Designing a minibinder against a DUF985 domain-containing protein

The site posed an awkward chemical problem: it was built mostly from loops, with its nonpolar side chains scattered among acidic and basic ones. A binder had to cover the greasy patches while making up for the water it stripped from their charged neighbours. The target was a DUF985 domain-containing protein from unclassified Verrucomicrobiota, and the starting design was a 73-residue minibinder of two helices joined by a long loop.

Target sequence: MTNDLTAQEVRQLLKLEPHATCGFVRVTFISKQRIAPGGLPPPFIDGRPAGSALYFMVTPDAPVRLHRIRNDQLYHHYLGDPIEVLMLHENGTSERAIVGPDLRAGQCVQLLIPGNTFHTARVIGDRRWFLGASTEWPGVERVDVEICDVEALAAKYPDVADDLRAFQKGSGD

Starting design: QKTEAEEDLETAQEFFDLALEYAEELAENPDEFSEGGFDGGNPNAFSLRTMRMYIENNLDMALNILRRVAENA

This is the structural model for those sequences.
């Protein structure tokens, strides 16, 4: 059913737009239930929506660029090729996961990226496009996003430095 | 019917336009941003460093597409 859709068709059907870090995105949900100031621990000082969600699409030219958010988030696979996610944990270790449909190969259809975890992702497999979602708790506001210089993080995580650089270009090995 | 190259040029233009939108916002509202990342500055204000990286990342995306179009020509 979806094996003949192009990335451009997916963008048009779902109204996905270029995004600063996450390929092509449409925000689909921002909870109208707001957690008031004082209801969340620092740094969520001004309160936040209870949750938020978006579609995102990754292509070989438009990876998820290295960034983190304060919020907990889940990546979900919906359609298309898998993505490889590289996570940089605060304890100095790194972790890879594949978000995709091939359960027998150990791919996951849902991946937790804990708050404050730098991560980046690229499409793999047939390398056409990945369509999925990010769901976030509490709901993401602009101030919750941080991008760091790739070389600064490469210096802190030397075992994956070359990979970090390659992910920014969407390159596969 | 658009060609792959025409679609790529449109996509590169979209990333460039987004970078320009961020640059215009920064130029028009310089006092609305805090210095530093999560470890410094005001946690209630958007990071100047992240804003600069938004601009840079989207320019890089546009450039990478254009280089590929040129290489495939």
């Amino acid at each position: 059913m979806t094996n003949d859709l192009t990335a451009q068709e997916v963008r048009q059907l779902l109204k996905l737009e270029p995004h600063a870090t996450c390929g092509f995105v449409r925000v689909t949900f921002i909870s109208k239930q707001r957690i008031a100031p004082g209801g969340l621990p620092p740094p969520f000082i001004d309160g936040r929506p209870a949750g938020s969600a978006l579609y995102f699409m990754v292509t070989p030219d438009a990876p998820v660029r290295l960034h983190r958010i304060r919020n907990d988030q889940l990546y979900h696979h919906y359609l298309g090729d898998p993505i490889e996610v590289l996570m940089l944990h605060e304890n100095g270790t790194s972790e890879r996961a594949i978000v995709g449909p091939d359960l027998r190969a150990g791919q996951c259809v849902q991946l937790l990226i804990p708050g404050n975890t730098f991560h980046t992702a690229r499409v793999i497999g047939d390398r056409r496009w990945f369509l999925g979602a990010s769901t976030e708790w509490p709901g993401v506001e602009r101030v919750d996003v941080e991008i760091c210089d790739v070389e600064a993080l490469a210096a802190k995580y030397p075992d994956v430095a070359d990979d970090l650089r390659a992910f920014q270009k969407g390159s596969g090995d | 019917q658009k060609t792959e190259a025409e679609e790529d040029l449109e996509t590169a233009q979209e990333f460039f336009d987004l970078a320009l939108e961020y640059a215009e916002e920064l130029a028009e509202n310089p006092d609305e941003f805090s210095e530093g990342g999560f470890d410094g500055g005001n946690p209630n204000a958007f990071s100047l460093r992240t804003m600069r990286m938004y601009i840079e990342n989207n320019l890089d995306m546009a450039l990478n597409i254009l280089r590929r179009v040129a290489e495939n020509a």

Every structure and every verdict on binding here came from computation, not from experiment. A script chose the edits, and each candidate was built on, and compared with, the best design at that point, the current lead.

1. The edit A45->I, in the binder's loop, brought a predicted gain in complex formation. The alanine had only grazed target V143, and the isoleucine did no more, so the contacts did not explain the result. A larger, branched side chain may have steadied the loop. This candidate became the current lead.

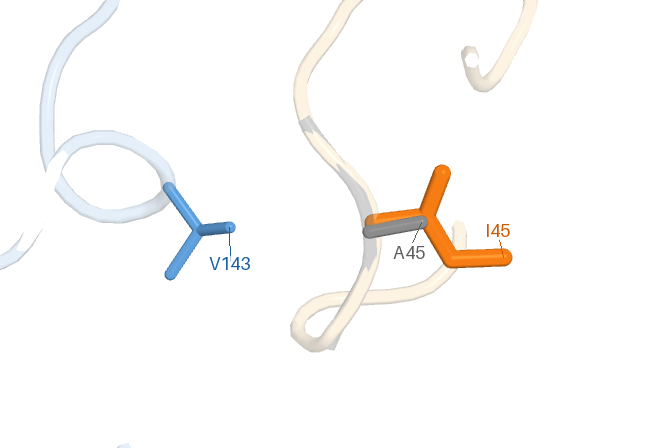
The binder edit A45->I beside target V143, with the old side chain in gray, the new one in orange and the target in blue. Dashes in these pictures mark polar contacts in a single prediction; only those that persist from model to model count as bonds in the text.

2. When M53->R was introduced in the binder's second helix, the modelled complex was far weaker. The methionine had rested against target I147, and the arginine kept that contact while adding a salt bridge to target D149. However, the backbones of binder F38 and P43 lost their hydrogen bonds to target E146 and R70, respectively. The new ion pair apparently did not make up for a less firmly held loop, and the edit was dropped.

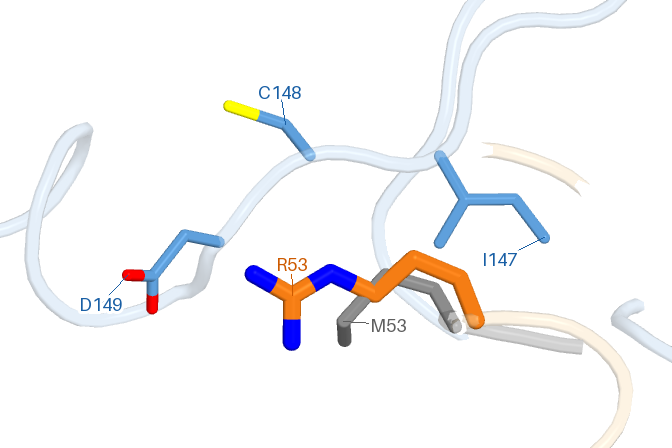
The binder edit M53->R with target I147, C148 and D149.

3. The E25->F variant was predicted to be a much weaker binder than the current lead. The glutamate, on the first helix, had formed a salt bridge with target R142, whereas the phenylalanine found no lasting partner. New hydrogen bonds elsewhere, including one from binder T11 to target R11, did not compensate. The likeliest reading was that a useful charge pair had been traded for an idle ring, and E25 stayed.

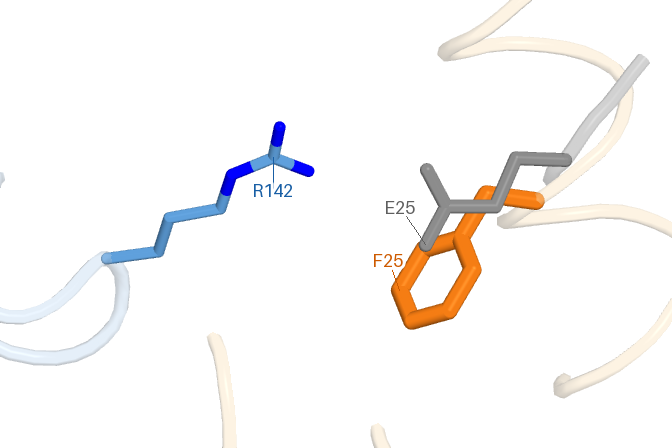
The binder edit E25->F with target R142.

4. For F46->M, in the binder's loop, the computed effect on complex formation was essentially nil. The phenylalanine had lain against target R142 and V143, while the methionine reached only R142. Binder N44 gained a hydrogen bond to target D46 as binder P43 lost its backbone bond to target R70. These shifts may have roughly cancelled, and the current lead kept F46.

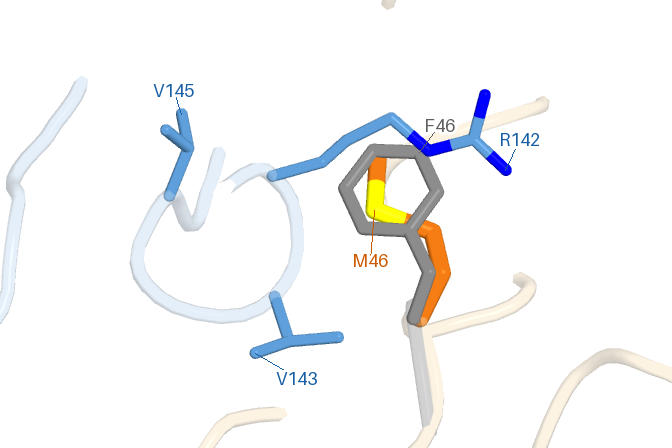
The binder edit F46->M with target R142, V143 and V145.

5. With E7->L in the binder's first helix, the predicted complex was about as tight as before. Both side chains leaned on target Q8, which suggested that this contact did not need a charge. Elsewhere, hydrogen bonds were exchanged: binder T11 gained one to target Q8, for example, while the backbone of binder F38 lost its bond to target E146. The edit was not kept.

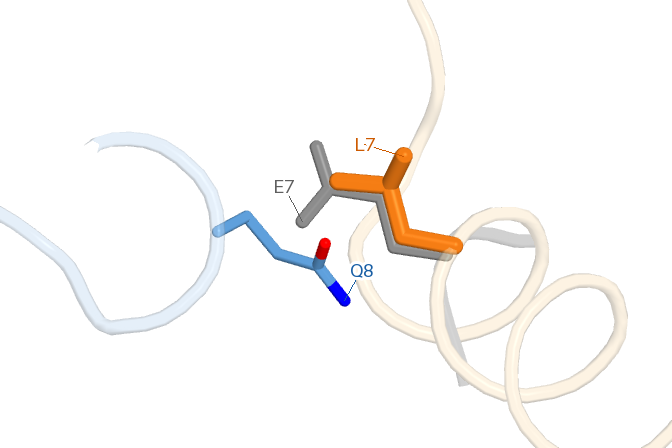
The binder edit E7->L with target Q8.

6. The variant combining N44->T in the loop with M53->R in the second helix was expected to bind far more weakly than the current lead. The asparagine had touched target I45, and the threonine touched target D46 as well. The arginine preserved the contact with target I147, but this time it sat near target R65, positive against positive. Binder F38 also lost its backbone hydrogen bond to target E146. Since M53->R had done badly alone, it could have accounted for the loss, leaving the threonine's share unclear. Neither edit was retained.

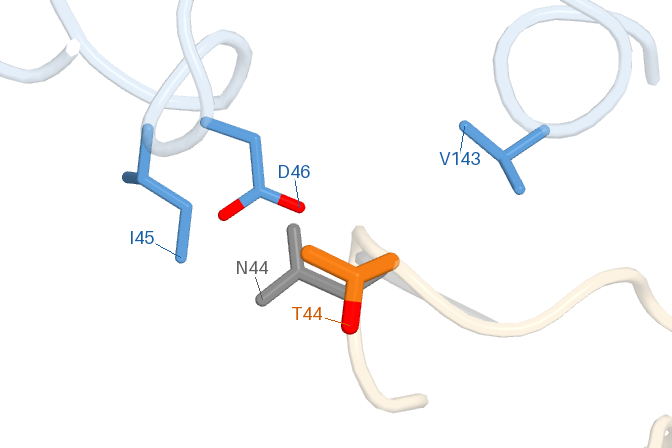
The binder edit N44->T with target I45, D46 and V143.

7. The edit L18->I, on the binder's first helix, meant a predicted loss in complex formation. The leucine had fitted against target P18 and H19, but the isoleucine merely brushed the proline. The two side chains have the same atoms, but isoleucine branches nearer the backbone and probably could not fill the same space. Shape seemed to matter here, and the leucine remained.

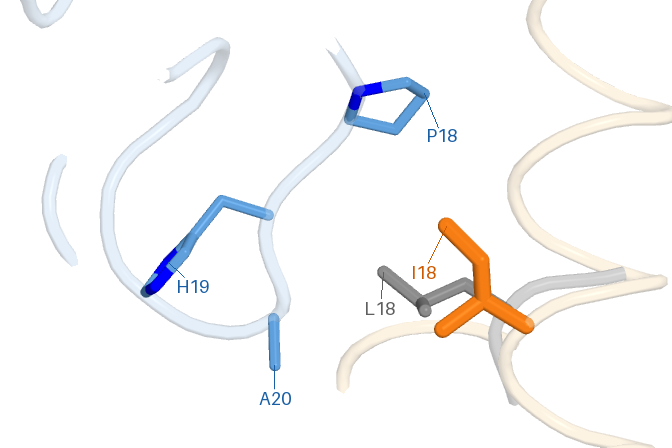
The binder edit L18->I with target P18, H19 and A20.

8. When T50->N and N57->S were introduced together in the binder's second helix, the modelled complex was tighter. The threonine had hydrogen-bonded to the backbone of target I147, and the new asparagine bonded to the backbones of both V145 and I147. An amide suits an exposed stretch of main chain because it can donate and accept hydrogen bonds at separate atoms. At binder position 57, the old side-chain hydrogen bond to target R65 gave way to one from the backbone, and the serine settled against target I147. In the loop, binder N44 gained a hydrogen bond to target D46, although F38 lost its bond to target E146. Neither edit was tested alone, so the credit belonged to the pair, and both joined A45->I in the current lead.

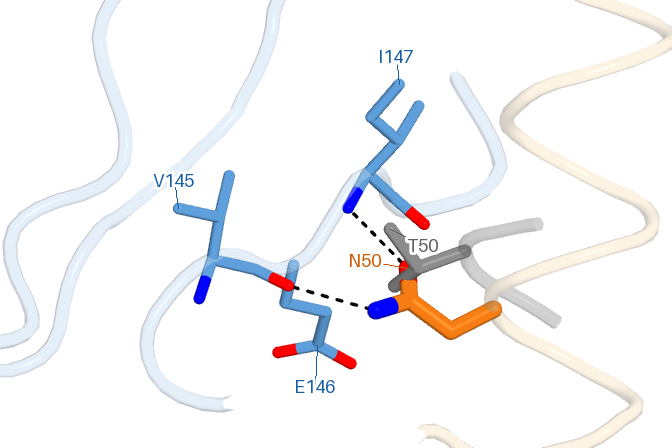
The binder edit T50->N with target V145, E146 and I147.

9. The variant carrying E14->R in the first helix and F33->M in the loop was computed to be a far weaker binder than the current lead. The glutamate had paired with target R11 while sitting near the like-charged target E17. Arginine reversed this arrangement, pairing with E17 and facing R11. Meanwhile, the methionine gave up the phenylalanine's glancing contact with target R142, and binder F15 and Y22 lost contact with target A62 and A20, respectively. The two salt bridges may not have been interchangeable, but the edits' effects could not be separated. Both were discarded.

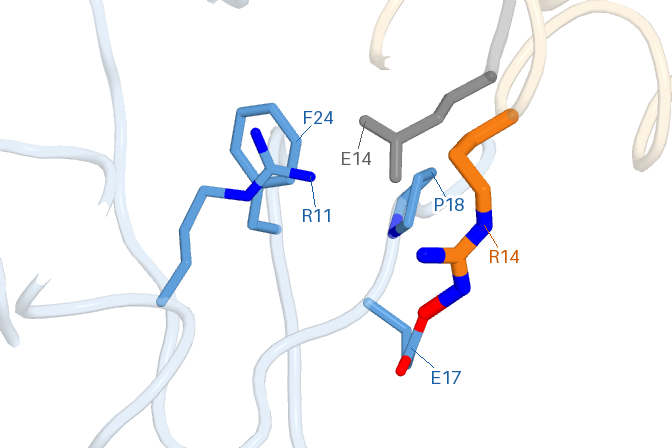
The binder edit E14->R with target R11, E17, P18 and F24.

10. For Y54->W, on the binder's second helix, the predicted consequence for complex formation was a loss. The tyrosine had lain against target A20 and I147. Tryptophan kept both and also reached target R142 and V145, while the binder's loop gained polar contacts, including a salt bridge from D39 to target R68. The contacts alone did not explain the loss, although the bulkier ring may have strained the fit. The current lead kept its tyrosine.

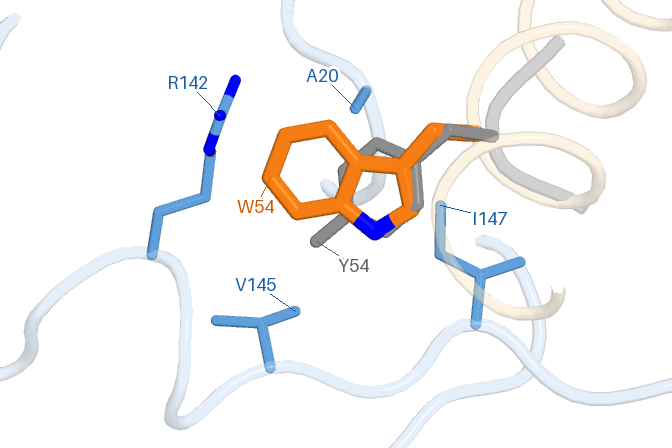
The binder edit Y54->W with target A20, R142, V145 and I147.

11. When E35->D and N44->T were made in the binder's loop, the computed complex was weaker. Neither acid at position 35 engaged the target consistently. At position 44, the threonine stayed against target I45 and D46 but lacked the asparagine's hydrogen bond to D46. That missing bond was a plausible cause, though an indirect effect of the shorter acid could not be excluded. Neither edit went forward.

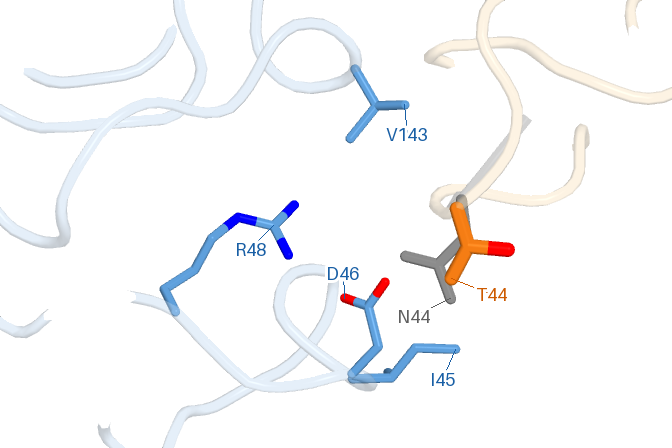
The binder edit N44->T with target I45, D46, R48 and V143.

12. The variant with N44->T alone was predicted to bind more weakly than the current lead. Again the contacts with target I45 and D46 survived while the hydrogen bond to D46 disappeared, so this edit was costly even without E35->D. Threonine carries its polar group closer to the backbone and probably could not match the reach of the amide. Binder N44 was retained.

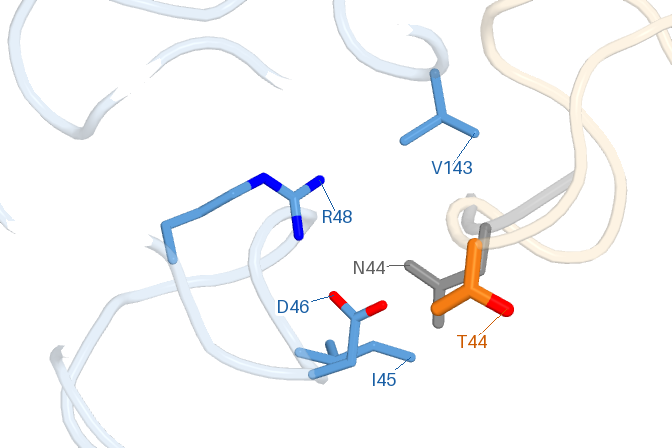
The binder edit N44->T among target I45, D46, R48 and V143.

13. Pairing M53->R with Y54->W in the binder's second helix produced a large predicted loss in complex formation. The methionine had touched target I147 and D149, and the arginine added target C148 and a hydrogen bond to the I147 backbone. The tryptophan again extended to target R142 and V145. Against this, binder R49 lost its salt bridge with target E146. Each edit had already fared poorly alone, and together the larger side chains may have crowded this stretch of the target. The current lead was unchanged.

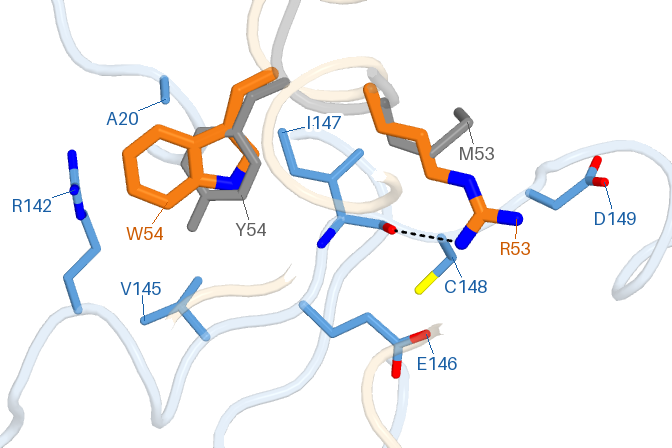
The binder edits M53->R and Y54->W with target A20, R142 and V145 through D149.

14. When E7->L was introduced into the first helix of the current lead, the modelled complex was little different in strength. In this background the glutamate had no persistent contact, whereas the leucine reached target Q8. Elsewhere, binder D60 came against target R65, and binder S57 lost its backbone hydrogen bond to that arginine. As in candidate 5, position 7 appeared tolerant, and the edit was not adopted.

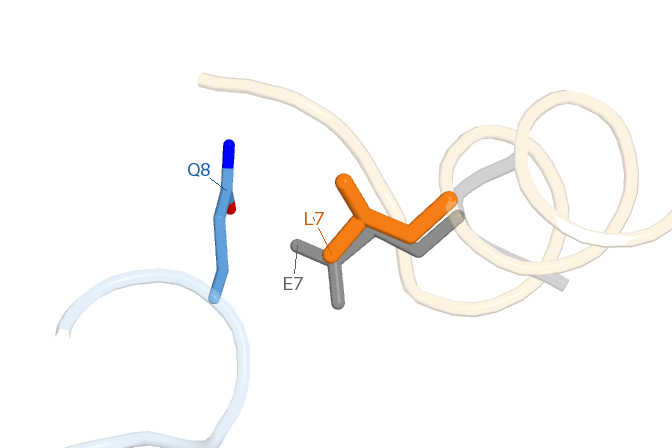
The binder edit E7->L beside target Q8.

15. The L59->I variant was expected to be a weaker binder than the current lead. Neither side chain at this second-helix position held a contact with the target, so any effect was presumably indirect. Binder F15 lost contact with target A62, as did binder M53 with target D149. Isoleucine is less comfortable in a helix than leucine and may have shifted how the helices sat together. The leucine stayed.

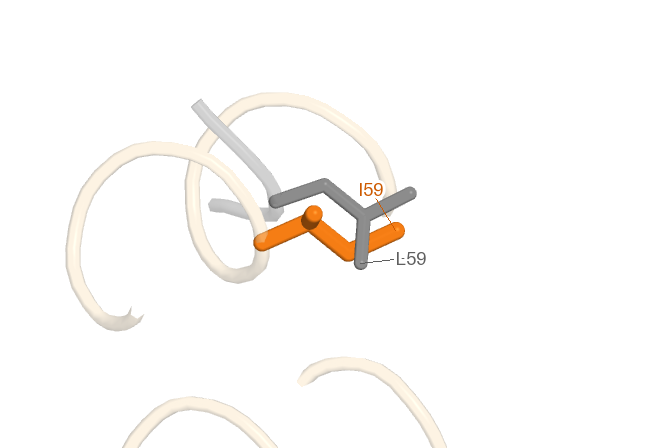
The binder edit L59->I, with no target residue near enough to be drawn.

16. The edits Q1->H, at the binder's N-terminus, and M53->R, in its second helix, together gave a computed loss in complex formation. Neither residue at position 1 engaged the target. The arginine kept the methionine's contacts and added others, including a salt bridge to target E146 and a hydrogen bond to the backbone of target I147. Yet binder N44 lost its hydrogen bond to target D46, and binder P43 parted from target I45. Every candidate with this arginine had lost a hydrogen bond or salt bridge elsewhere, suggesting that its local gains came at the expense of the wider fit. Neither edit was kept.

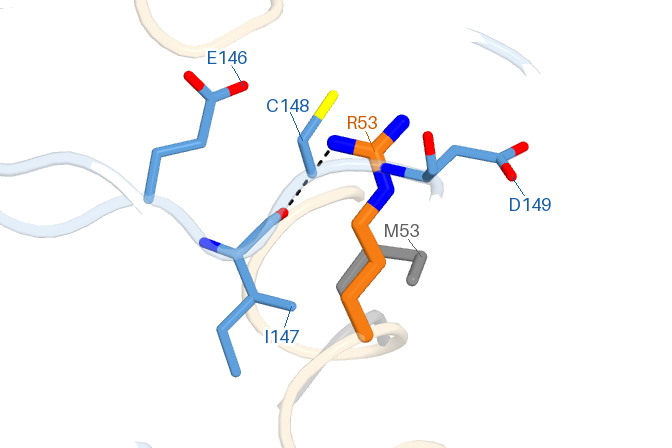
The binder edit M53->R with target E146, I147, C148 and D149.

The best design overall was candidate 8, carrying A45->I, T50->N and N57->S. It was predicted to bind far better than the starting design, and its interface was modelled with confidence.

Final design: QKTEAEEDLETAQEFFDLALEYAEELAENPDEFSEGGFDGGNPNIFSLRNMRMYIESNLDMALNILRRVAENA

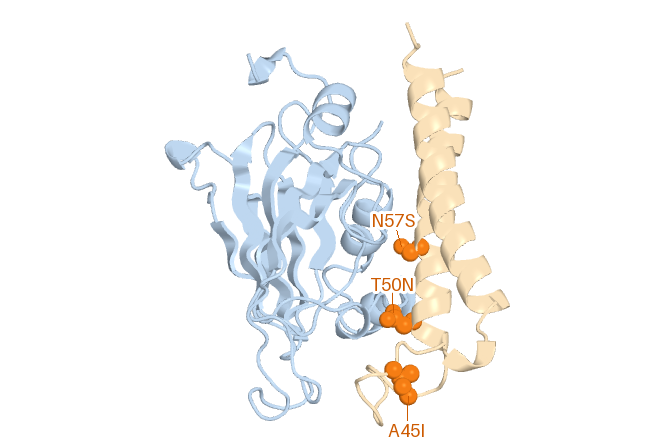
The whole final complex, with the target in pale blue, the binder in pale orange and the side chains that differ from the start as orange spheres.

Taken together, the predictions favored closely fitted nonpolar side chains bordered by well-placed polar ones. On the binder's first helix, T11, F15, L18 and Y22 covered the target patch formed by P18, H19, A20 and F24, with leucine preferred to isoleucine at binder position 18. Acids flanked that patch, with binder E14 pairing with target R11 and binder E25 with target R142. The evidence was cleaner for E25, which was edited alone.

In the binder's loop, F38 lay against target R68, R70 and D144 through E146, although no substitute was tried. The predictions preferred an asparagine at position 44, able to bond to target D46, and isoleucine over alanine at 45. On the second helix they favored N50 together with S57, both hydrogen-bonding to the target, plus an uncharged methionine at 53 and a tyrosine at 54 against target I147. Salt bridges from binder R49 to target E146 and from binder R68 to target D61 bordered that surface.

Leucine at binder position 7 and methionine at 46 were tolerated without predicted benefit. The models argued most strongly against arginine at 53 and phenylalanine in place of the acid at 25, and also against tryptophan at 54 and the beta-branched replacements at 18, 44 and 59. They favored preserving the fit across both helices and the loop over collecting extra contacts at a single position.